Mutating a nanobody against an Rrf2 family transcriptional regulator

The binder covers a patch of helices and loops on an Rrf2 family transcriptional regulator from an Actinomycetota bacterium. Two stretches of the target chain meet there, placing small residues such as glycine, alanine and threonine among acidic side chains and arginines. Every structure and binding change described here is a computer prediction, not an experimental observation.

Target sequence: MTYPLGVWQAMLACAYIADKARVGDEDFISTARLAADLGLPTPSAAALLRRLTAAGLIDTREGARGGVRLAREPGAITLDDIVGAMQQARPLFATDHRIEVSGPTPARRQKQLRAALGSAEEALHEALREVTLADLAT

Starting binder, a 116-residue nanobody: EVQLVESGGGLVQAGGSLGLSCSASGLTFSKDAMGWYRQAPGKQREFVARISAKGKTNYADTVKGRFTISRDNAKNTVYLQMNSLKPEDTAVYYCSSRDPSNREYWGQGTLVTVSS

A model of the two together, with the target as the first chain:
């Protein structure tokens, strides 16, 4: 079970933007430069940056001096925020397989399995909420 | 109904200290990340400090080493201890919470004025 590679790439992109803001004087970072430095195809970089913008994690600006920057302080952005931007409508576990059941025991078992998977996924999110972009800048 | 109520704001001399608190109700406090933001006249609201559900802290560079965020889960309260205050720290300070579903809640704000 894995989140898509796009989640990892979005985390790398946010860390890249945070690092460039910290060590450089650039207000906005070129999307072409970001894609090149991270080894991302231009369409892939554009797609993840659009999702990050829609989630309010980055700002974009058009034009020759445009690009991207963080919309929040690095210490206010968690890794779970980035997961949410990329996977907000998709649970880690797909549990929508229906089976025909009769009696209460199979129904209780399905409920118990879904609760166990729900708890595991929440533990994953709790762990990612403990890590901010600022924690990665050392 | 979620409510966040800040207190402890006031007038303080530069170099002084002030403690803010924020009482929370209507939420599962121990599961939320808590934070402080501030807004000076004519400026955008800016991040000050964050404390995760498990107590991990992050600070804006402008306050690091001077401000301390803490939480007391038994009292549903988050604190901001502000030391070595400067006139630039003058702002309305807002408490925030973010639940595990990323819903964000805000208090009404408390004014802190630092005079020279």
């Amino acid at each position: 079970m894995t989140y898509p590679l796009g989640v990892w790439q979005a985390m790398l992109a946010c860390a890249y933007i945070a690092d460039k803001a910290r060590v450089g004087d650039e207000d906005f970072i070129s999307t072409a430069r970001l894609a090149a430095d991270l080894g991302l195809p231009t369409p892939s970089a554009a797609a993840l940056l659009r999702r990050l913008t829609a989630a309010g994690l980055i700002d974009t600006r058009e034009g020759a001096r445009g690009g991207v920057r963080l919309a929040r302080e690095p210490g206010a952005i968690t890794l779970d925020d980035i997961v949410g931007a990329m996977q907000q409508a998709r649970p880690l576990f797909a549990t929508d397989h229906r089976i025909e059941v009769s009696g209460p025991t199979p129904a209780r078992r399905q409920k118990q399995l879904r609760a166990a998977l729900g708890s595991a996924e929440e533990a994953l999110h709790e762990a990612l909420r403990e890590v901010t972009l600022a924690d990665l800048a050392t | 109904e979620v409510q966040l109520v800040e207190s402890g704001g006031g007038l303080v001399q530069a170099g002084g200290s002030l403690g803010l608190s924020c009482s929370a109700s209507g939420l599962t406090f121990s599961k939320d990340a808590m934070g402080w933001y501030r807004q000076a006249p004519g400026k955008q609201r800016e991040f000050v400090a964050r404390i995760s559900a498990k107590g991990k802290t992050n600070y804006a560079d402008t306050v690091k080493g001077r401000f301390t965020i803490s939480r007391d889960n038994a009292k549903n309260t988050v604190y901001l201890q502000m030391n070595s205050l400067k006139p630039e720290d003058t702002a309305v300070y807002y408490c925030s919470s973010r639940d595990p579903s990323n819903r964000e809640y805000w208090g009404q704000g408390t004014l802190v004025t630092v005079s020279s």

Residues are numbered sequentially along each chain, not by an antibody scheme. Target residues are always identified as such, and all others belong to the binder.

At the start, framework residue F47 rests on target E73, G75 and A76. In the CDR2 loop, R50, S52, K54, K56 and N58 make polar contacts along the target stretch from R129 to D135. In CDR3, R98 pairs with target D81, and the P100 backbone hydrogen-bonds to target R129. Each variant is made from the working design, meaning the best one so far, and is compared with it.

1. Is the S52->N + P100->W variant predicted to gain or lose affinity? It loses a great deal, and both mutations are dropped. Before the change, S52 hydrogen-bonds to target E130 and the P100 backbone to target R129. Afterward, the binder cannot be placed reliably. Asparagine may reach too far to keep serine's bond, or tryptophan may disturb a loop that proline holds rigid, but the two effects cannot be separated.

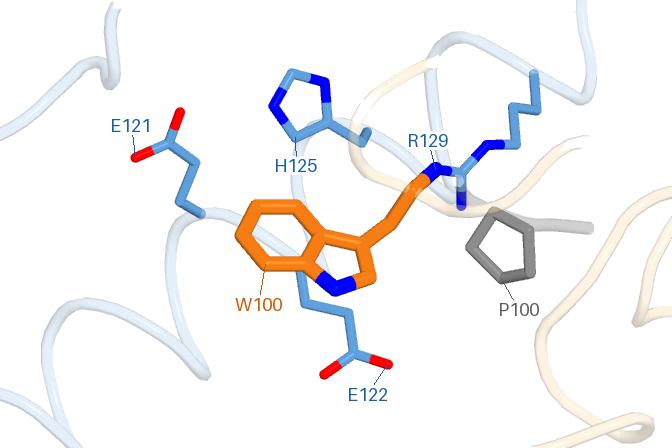
P100->W is shown near target E121, E122, H125 and R129, with the old side chain gray, the new one orange and target residues blue. Only one of the repeated predictions is pictured each time, with dashes for its possible hydrogen bonds; some don't hold up in repeat predictions, and the text doesn't count them.

2. Is the R50->S variant expected to bind more tightly than the working design? No, predicted binding is far weaker, so R50 stays. The arginine reaches from CDR2 to hydrogen-bond with the backbone of target R129, whereas the serine variant has no trustworthy binding geometry. Serine is probably too short to span the gap and may leave empty space in the interface.

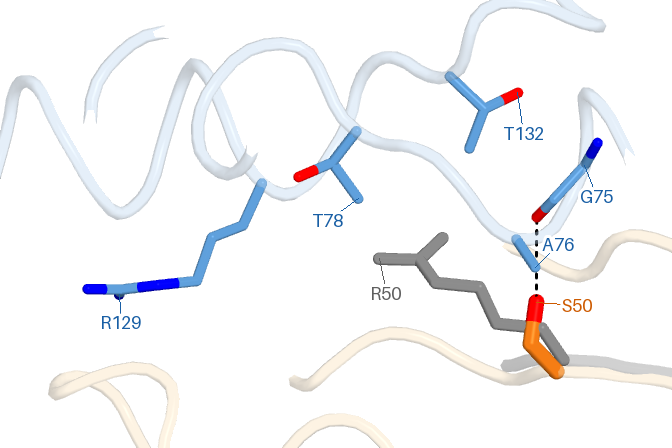
R50->S is shown with target G75, A76, T78, R129 and T132.

3. With K56->L + R98->Q, would the modelled binder hold the target more firmly? No, much less firmly, and the pair is discarded. K56 forms a salt bridge with target D135, and R98 forms one with target D81. Both replacements are neutral, and no dependable complex emerges. Losing positive charge opposite these aspartates is a plausible cause, though neither mutation is tested alone here.

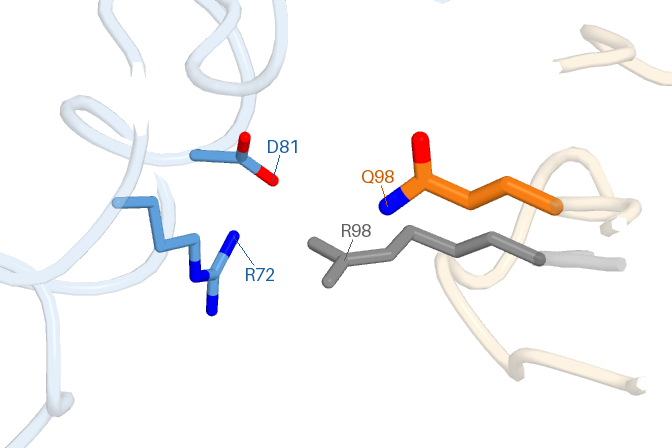
R98->Q is shown with target R72 and D81.

4. Does N58->R leave predicted binding better or worse? Far worse, so N58 remains. This CDR2 asparagine lies against target G75 and T132 and hydrogen-bonds to target T132 and D135, linking both stretches of the site. With arginine, the binder's position is uncertain. A positive charge might seem suited to the nearby aspartate, but the spot appears to need a compact polar group.

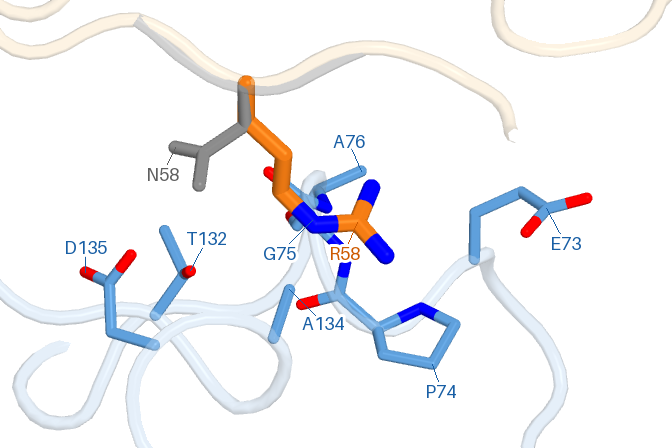
N58->R is overlaid on the working design's pose, near target G75, T132, A134 and D135.

5. Is R50->I + P100->I predicted to improve on the working design? No, it is a large step backward and is not kept. R50 and P100 both hydrogen-bond with target R129, and the variant finds no convincing fit. Isoleucine's side chain cannot replace arginine's bond, and removing proline may loosen CDR3. Either change could be responsible.

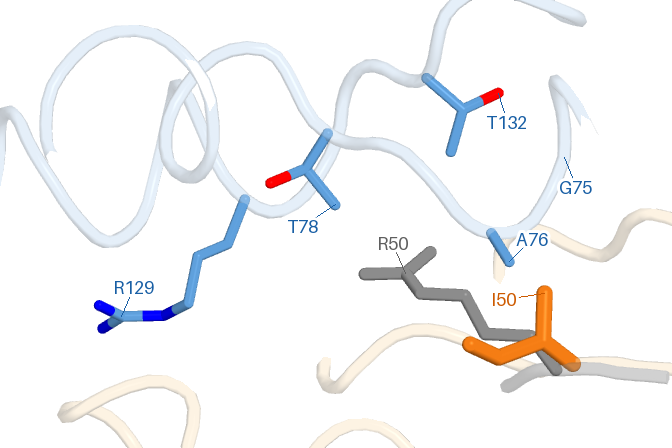
R50->I is shown with target G75, A76, T78, R129 and T132.

6. Where does R98->F land relative to the working design in predicted binding? Far below it, so R98 stays. The arginine sits close to the like charge of target R72 but also pairs with target D81. Phenylalanine can neither repel the one nor form a salt bridge with the other, and its complex is too uncertain to interpret. The attraction seems to matter more than the repulsion.

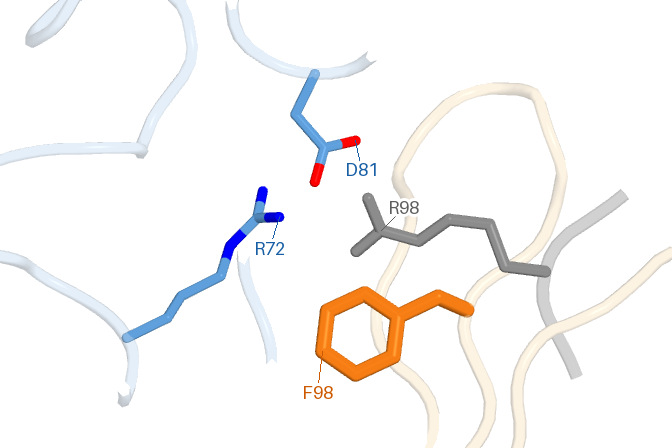
R98->F is shown with target R72 and D81.

7. Does K56->I gain or lose computed affinity? It loses heavily, and the lysine is retained. The mutation removes the CDR2 charge that pairs with target D135, and the binder no longer has a well-defined placement. Together with variant 3, this suggests that a hydrophobic side chain is a poor substitute for that aspartate's positive partner.

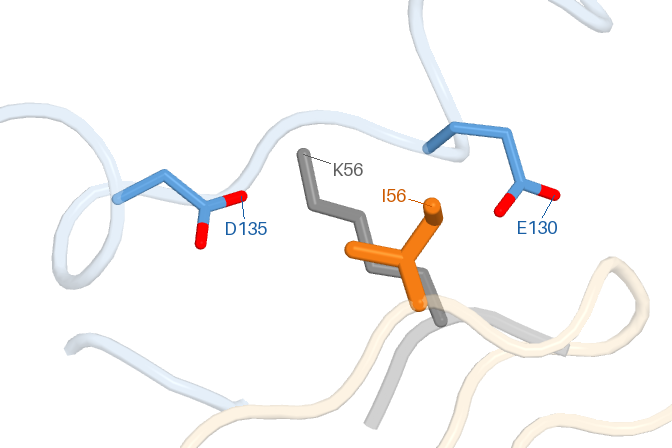
K56->I is shown with target E130 and D135.

8. Is the N102->H variant predicted to bind more tightly? Yes, and it becomes the working design. N102 in CDR3 only grazes target D81. Histidine lies against target D80 and D81 and hydrogen-bonds to both, as well as to the backbone of target D80. Its larger polar ring probably reaches acidic groups that asparagine cannot engage well. Nearby, P100 trades its backbone hydrogen bond to target R129 for packing against that residue.

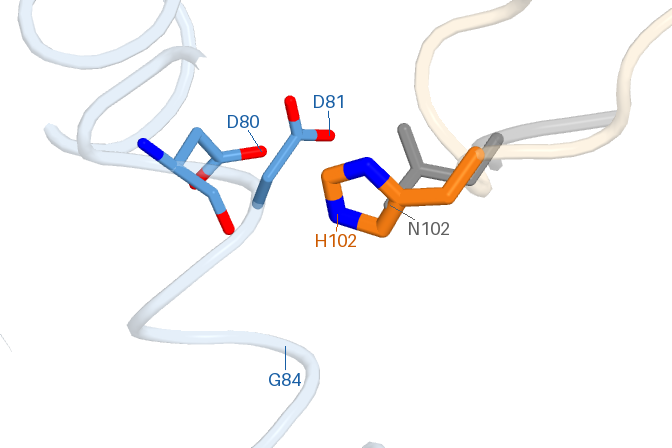
N102->H is shown with target D80, D81 and G84.

9. Would R98->E give the binder a firmer predicted hold? No, a less firm one, and it is set aside. Reversing the charge removes the repulsion with target R72, but turns the salt bridge with target D81 into a meeting of two negative charges. E104 gains a salt bridge with target R72, which apparently does not cover the loss.

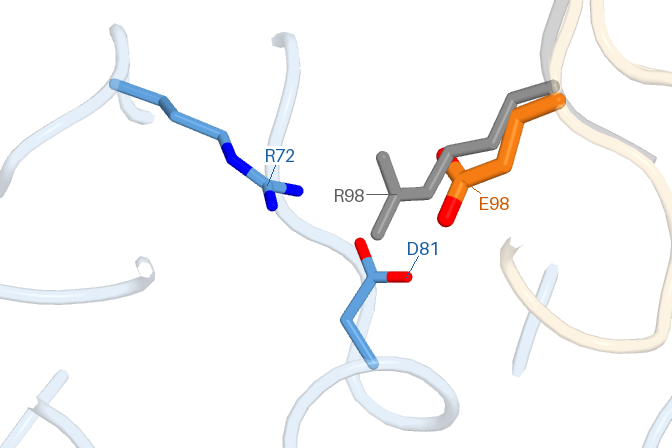
R98->E is shown with target R72 and D81.

10. Does K54->I + N58->L make modelled binding better or worse? Much worse, and neither mutation is carried forward. K54 leans on target E130 and bonds to it through its own backbone, while N58 hydrogen-bonds to target T132 and D135. The variant yields no credible arrangement on the target. Leucine is close to asparagine in size but cannot make its side-chain hydrogen bonds, a likely cost, although K54->I may also contribute.

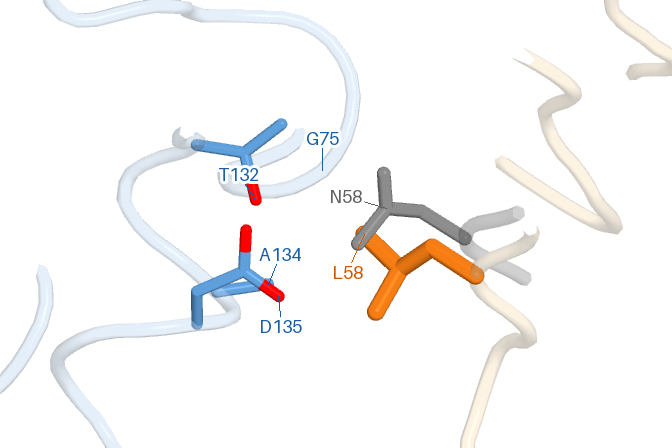
N58->L is shown with target G75, T132, A134 and D135.

11. Is A53->I + P100->I expected to be an improvement? No, it is a major setback, and the working design stands. A53 in CDR2 scarcely meets target E130, while I53 contacts target E126. Position 100 shifts from target R129 to target E122, and H102 exchanges packing on target D81 for target G84. Both isoleucines thus sit against glutamates, which may be costly to shield from water. New contacts need not be favorable ones.

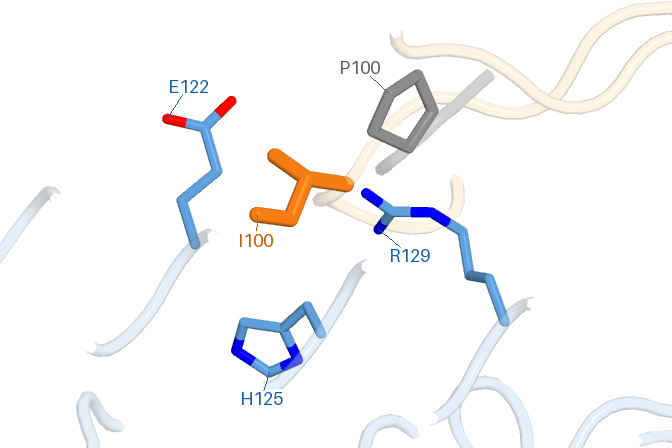
P100->I is shown with target E122, H125 and R129.

12. Where do the predictions place R98->K relative to the working design? About on par, so arginine is kept. Lysine preserves the salt bridge with target D81 and still lies near target R72, which gains a salt bridge with E104. Set beside the phenylalanine and glutamate results, this suggests that positive charge is the main requirement at position 98.

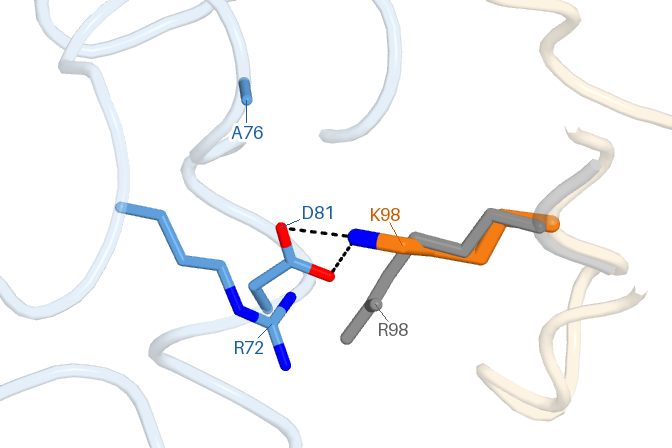
R98->K is shown with target R72, A76 and D81.

13. Does S52->K + R98->Y gain or lose predicted affinity? It loses by a wide margin and is dropped. The mutations replace the serine that bonds to target E130 and the arginine that pairs with target D81, and the resulting complex is too doubtful to show new contacts. Variant 6 makes an uncharged ring at position 98 a reasonable suspect, but this pair cannot reveal what K52 does alone.

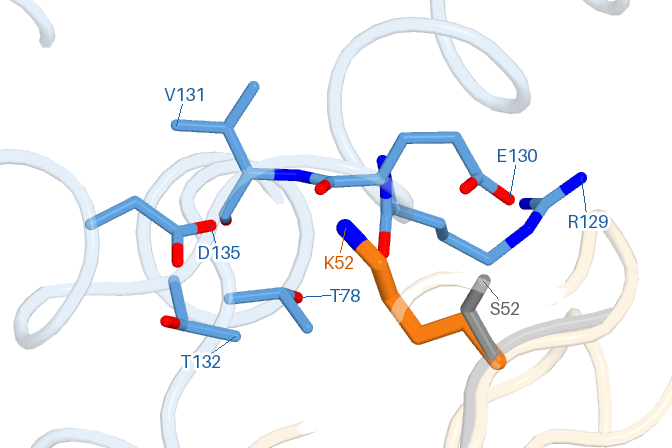
S52->K is overlaid on the working design's pose, near target T78, E130, T132 and D135.

14. Is the D32->N + R50->F variant computed to bind more tightly? Yes, and both mutations enter the working design. Position 32 in CDR1 has no stable target contact before or after. R50 bonds to the backbone of target R129 and touches target T132, whereas F50 spreads over target G75, A76, T78 and T132. A broad ring may cover these small residues in a way that serine and isoleucine cannot, although its effect is not isolated from D32->N. Around it, N58 gains a bond to the backbone of target G75 but loses its packing on target T132 and its bond to target D135. F47 leaves target G75, while R98 settles against target D81 and H102 against target G84.

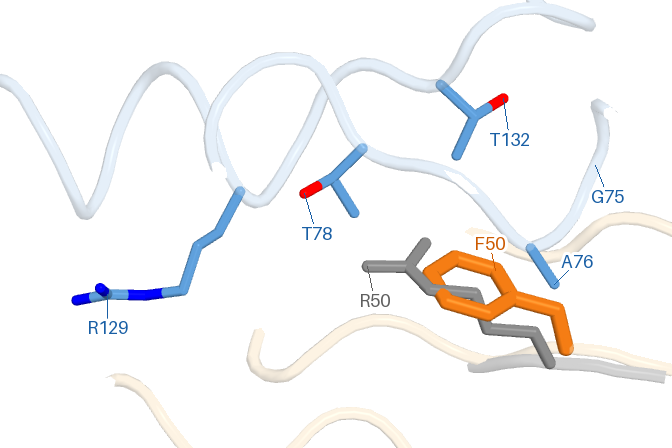
R50->F is shown with target G75, A76, T78, R129 and T132.

15. With E104->I, is the binder expected to hold on more firmly? No, less firmly, so E104 stays. This CDR3 glutamate only brushes target R72, and isoleucine makes no lasting contact. S52 gains packing on target E130, but F50 loses it on target A76 and R98 on target D81. The direct contacts explain little, though the negative charge may help offset the closeness of R98 to target R72.

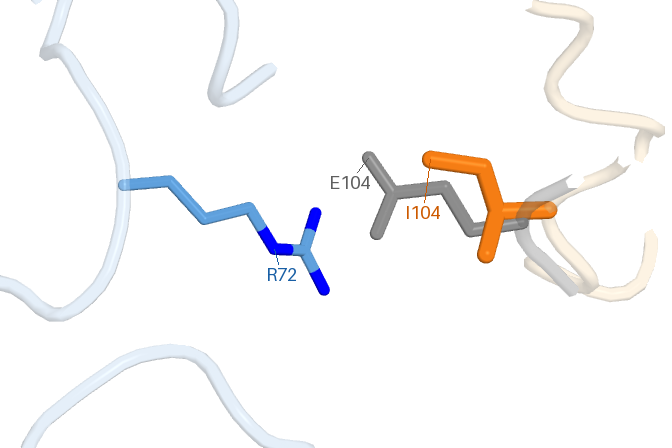
E104->I is shown with target R72.

16. Does S52->K alone leave predicted binding better or worse? Better, and it is adopted. Serine's hydrogen bond to target E130 gives way to a lysine that stretches along target E130 and T132 and forms a salt bridge with target D135. Its length and charge appear to suit this acidic stretch. F47 returns to target G75, and N58 recovers its packing on target T132 and its bond to target D135 while releasing the backbone of target G75. R98 loses its packing on target D81 but keeps the salt bridge. The contrast with variant 13 points toward R98->Y as the problem there, although positions 32 and 50 also differ.

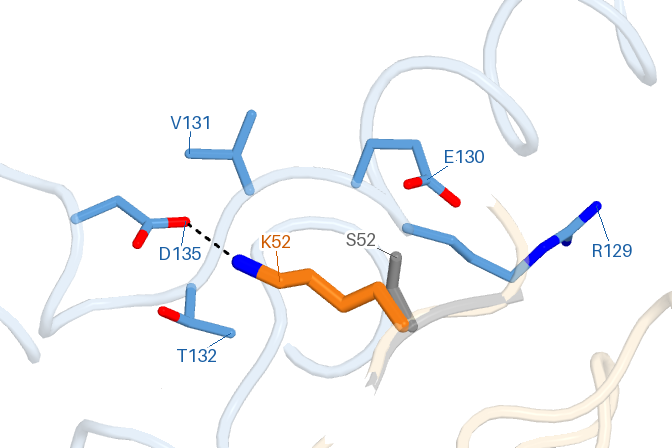
S52->K is shown with target R129, E130, V131, T132 and D135.

The best design overall is variant 16, which carries D32->N + R50->F + S52->K + N102->H. It is predicted to bind far better than the starting nanobody, and its interface is modelled with confidence.

Final sequence: EVQLVESGGGLVQAGGSLGLSCSASGLTFSKNAMGWYRQAPGKQREFVAFIKAKGKTNYADTVKGRFTISRDNAKNTVYLQMNSLKPEDTAVYYCSSRDPSHREYWGQGTLVTVSS

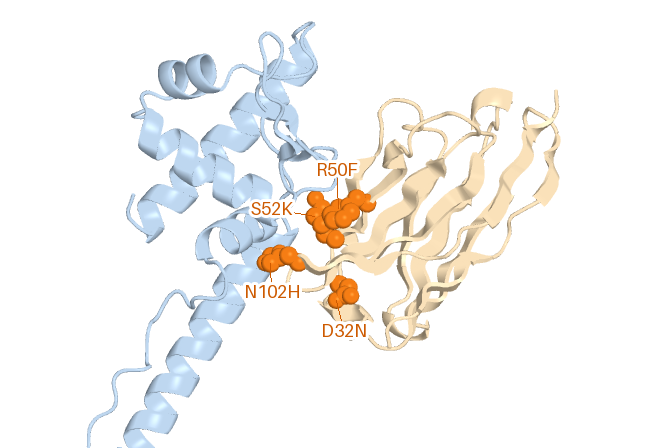
The whole final complex is shown with the target pale blue, the binder pale orange and the side chains that differ from the start as orange spheres.

Against this target, the predictions favor aromatic rings over the loop surface, with F47 on target E73, G75 and A76 and F50 extending the cover to target T78 and T132. Along the acidic stretch, they favor a long positive side chain at position 52 to reach target D135, with K54 against target E130 and a compact, hydrogen-bonding asparagine at 58. K56 matters in the starting design but is not among the final contacts, where K52 partners target D135. In CDR3, they favor arginine or lysine at 98 for target D81 and histidine at 102 for target D80 and D81, with P100 kept beside target R129 and glutamate kept at 104.

The predictions disfavor shrinking position 50 to serine, putting arginine at 58, and removing or reversing the charge at 98. Isoleucine is also best avoided at 56 and 104. Larger or more hydrophobic replacements at 53, 54, 58 and 100 deserve caution too, though the evidence against isoleucine, leucine and tryptophan there comes only from paired mutations.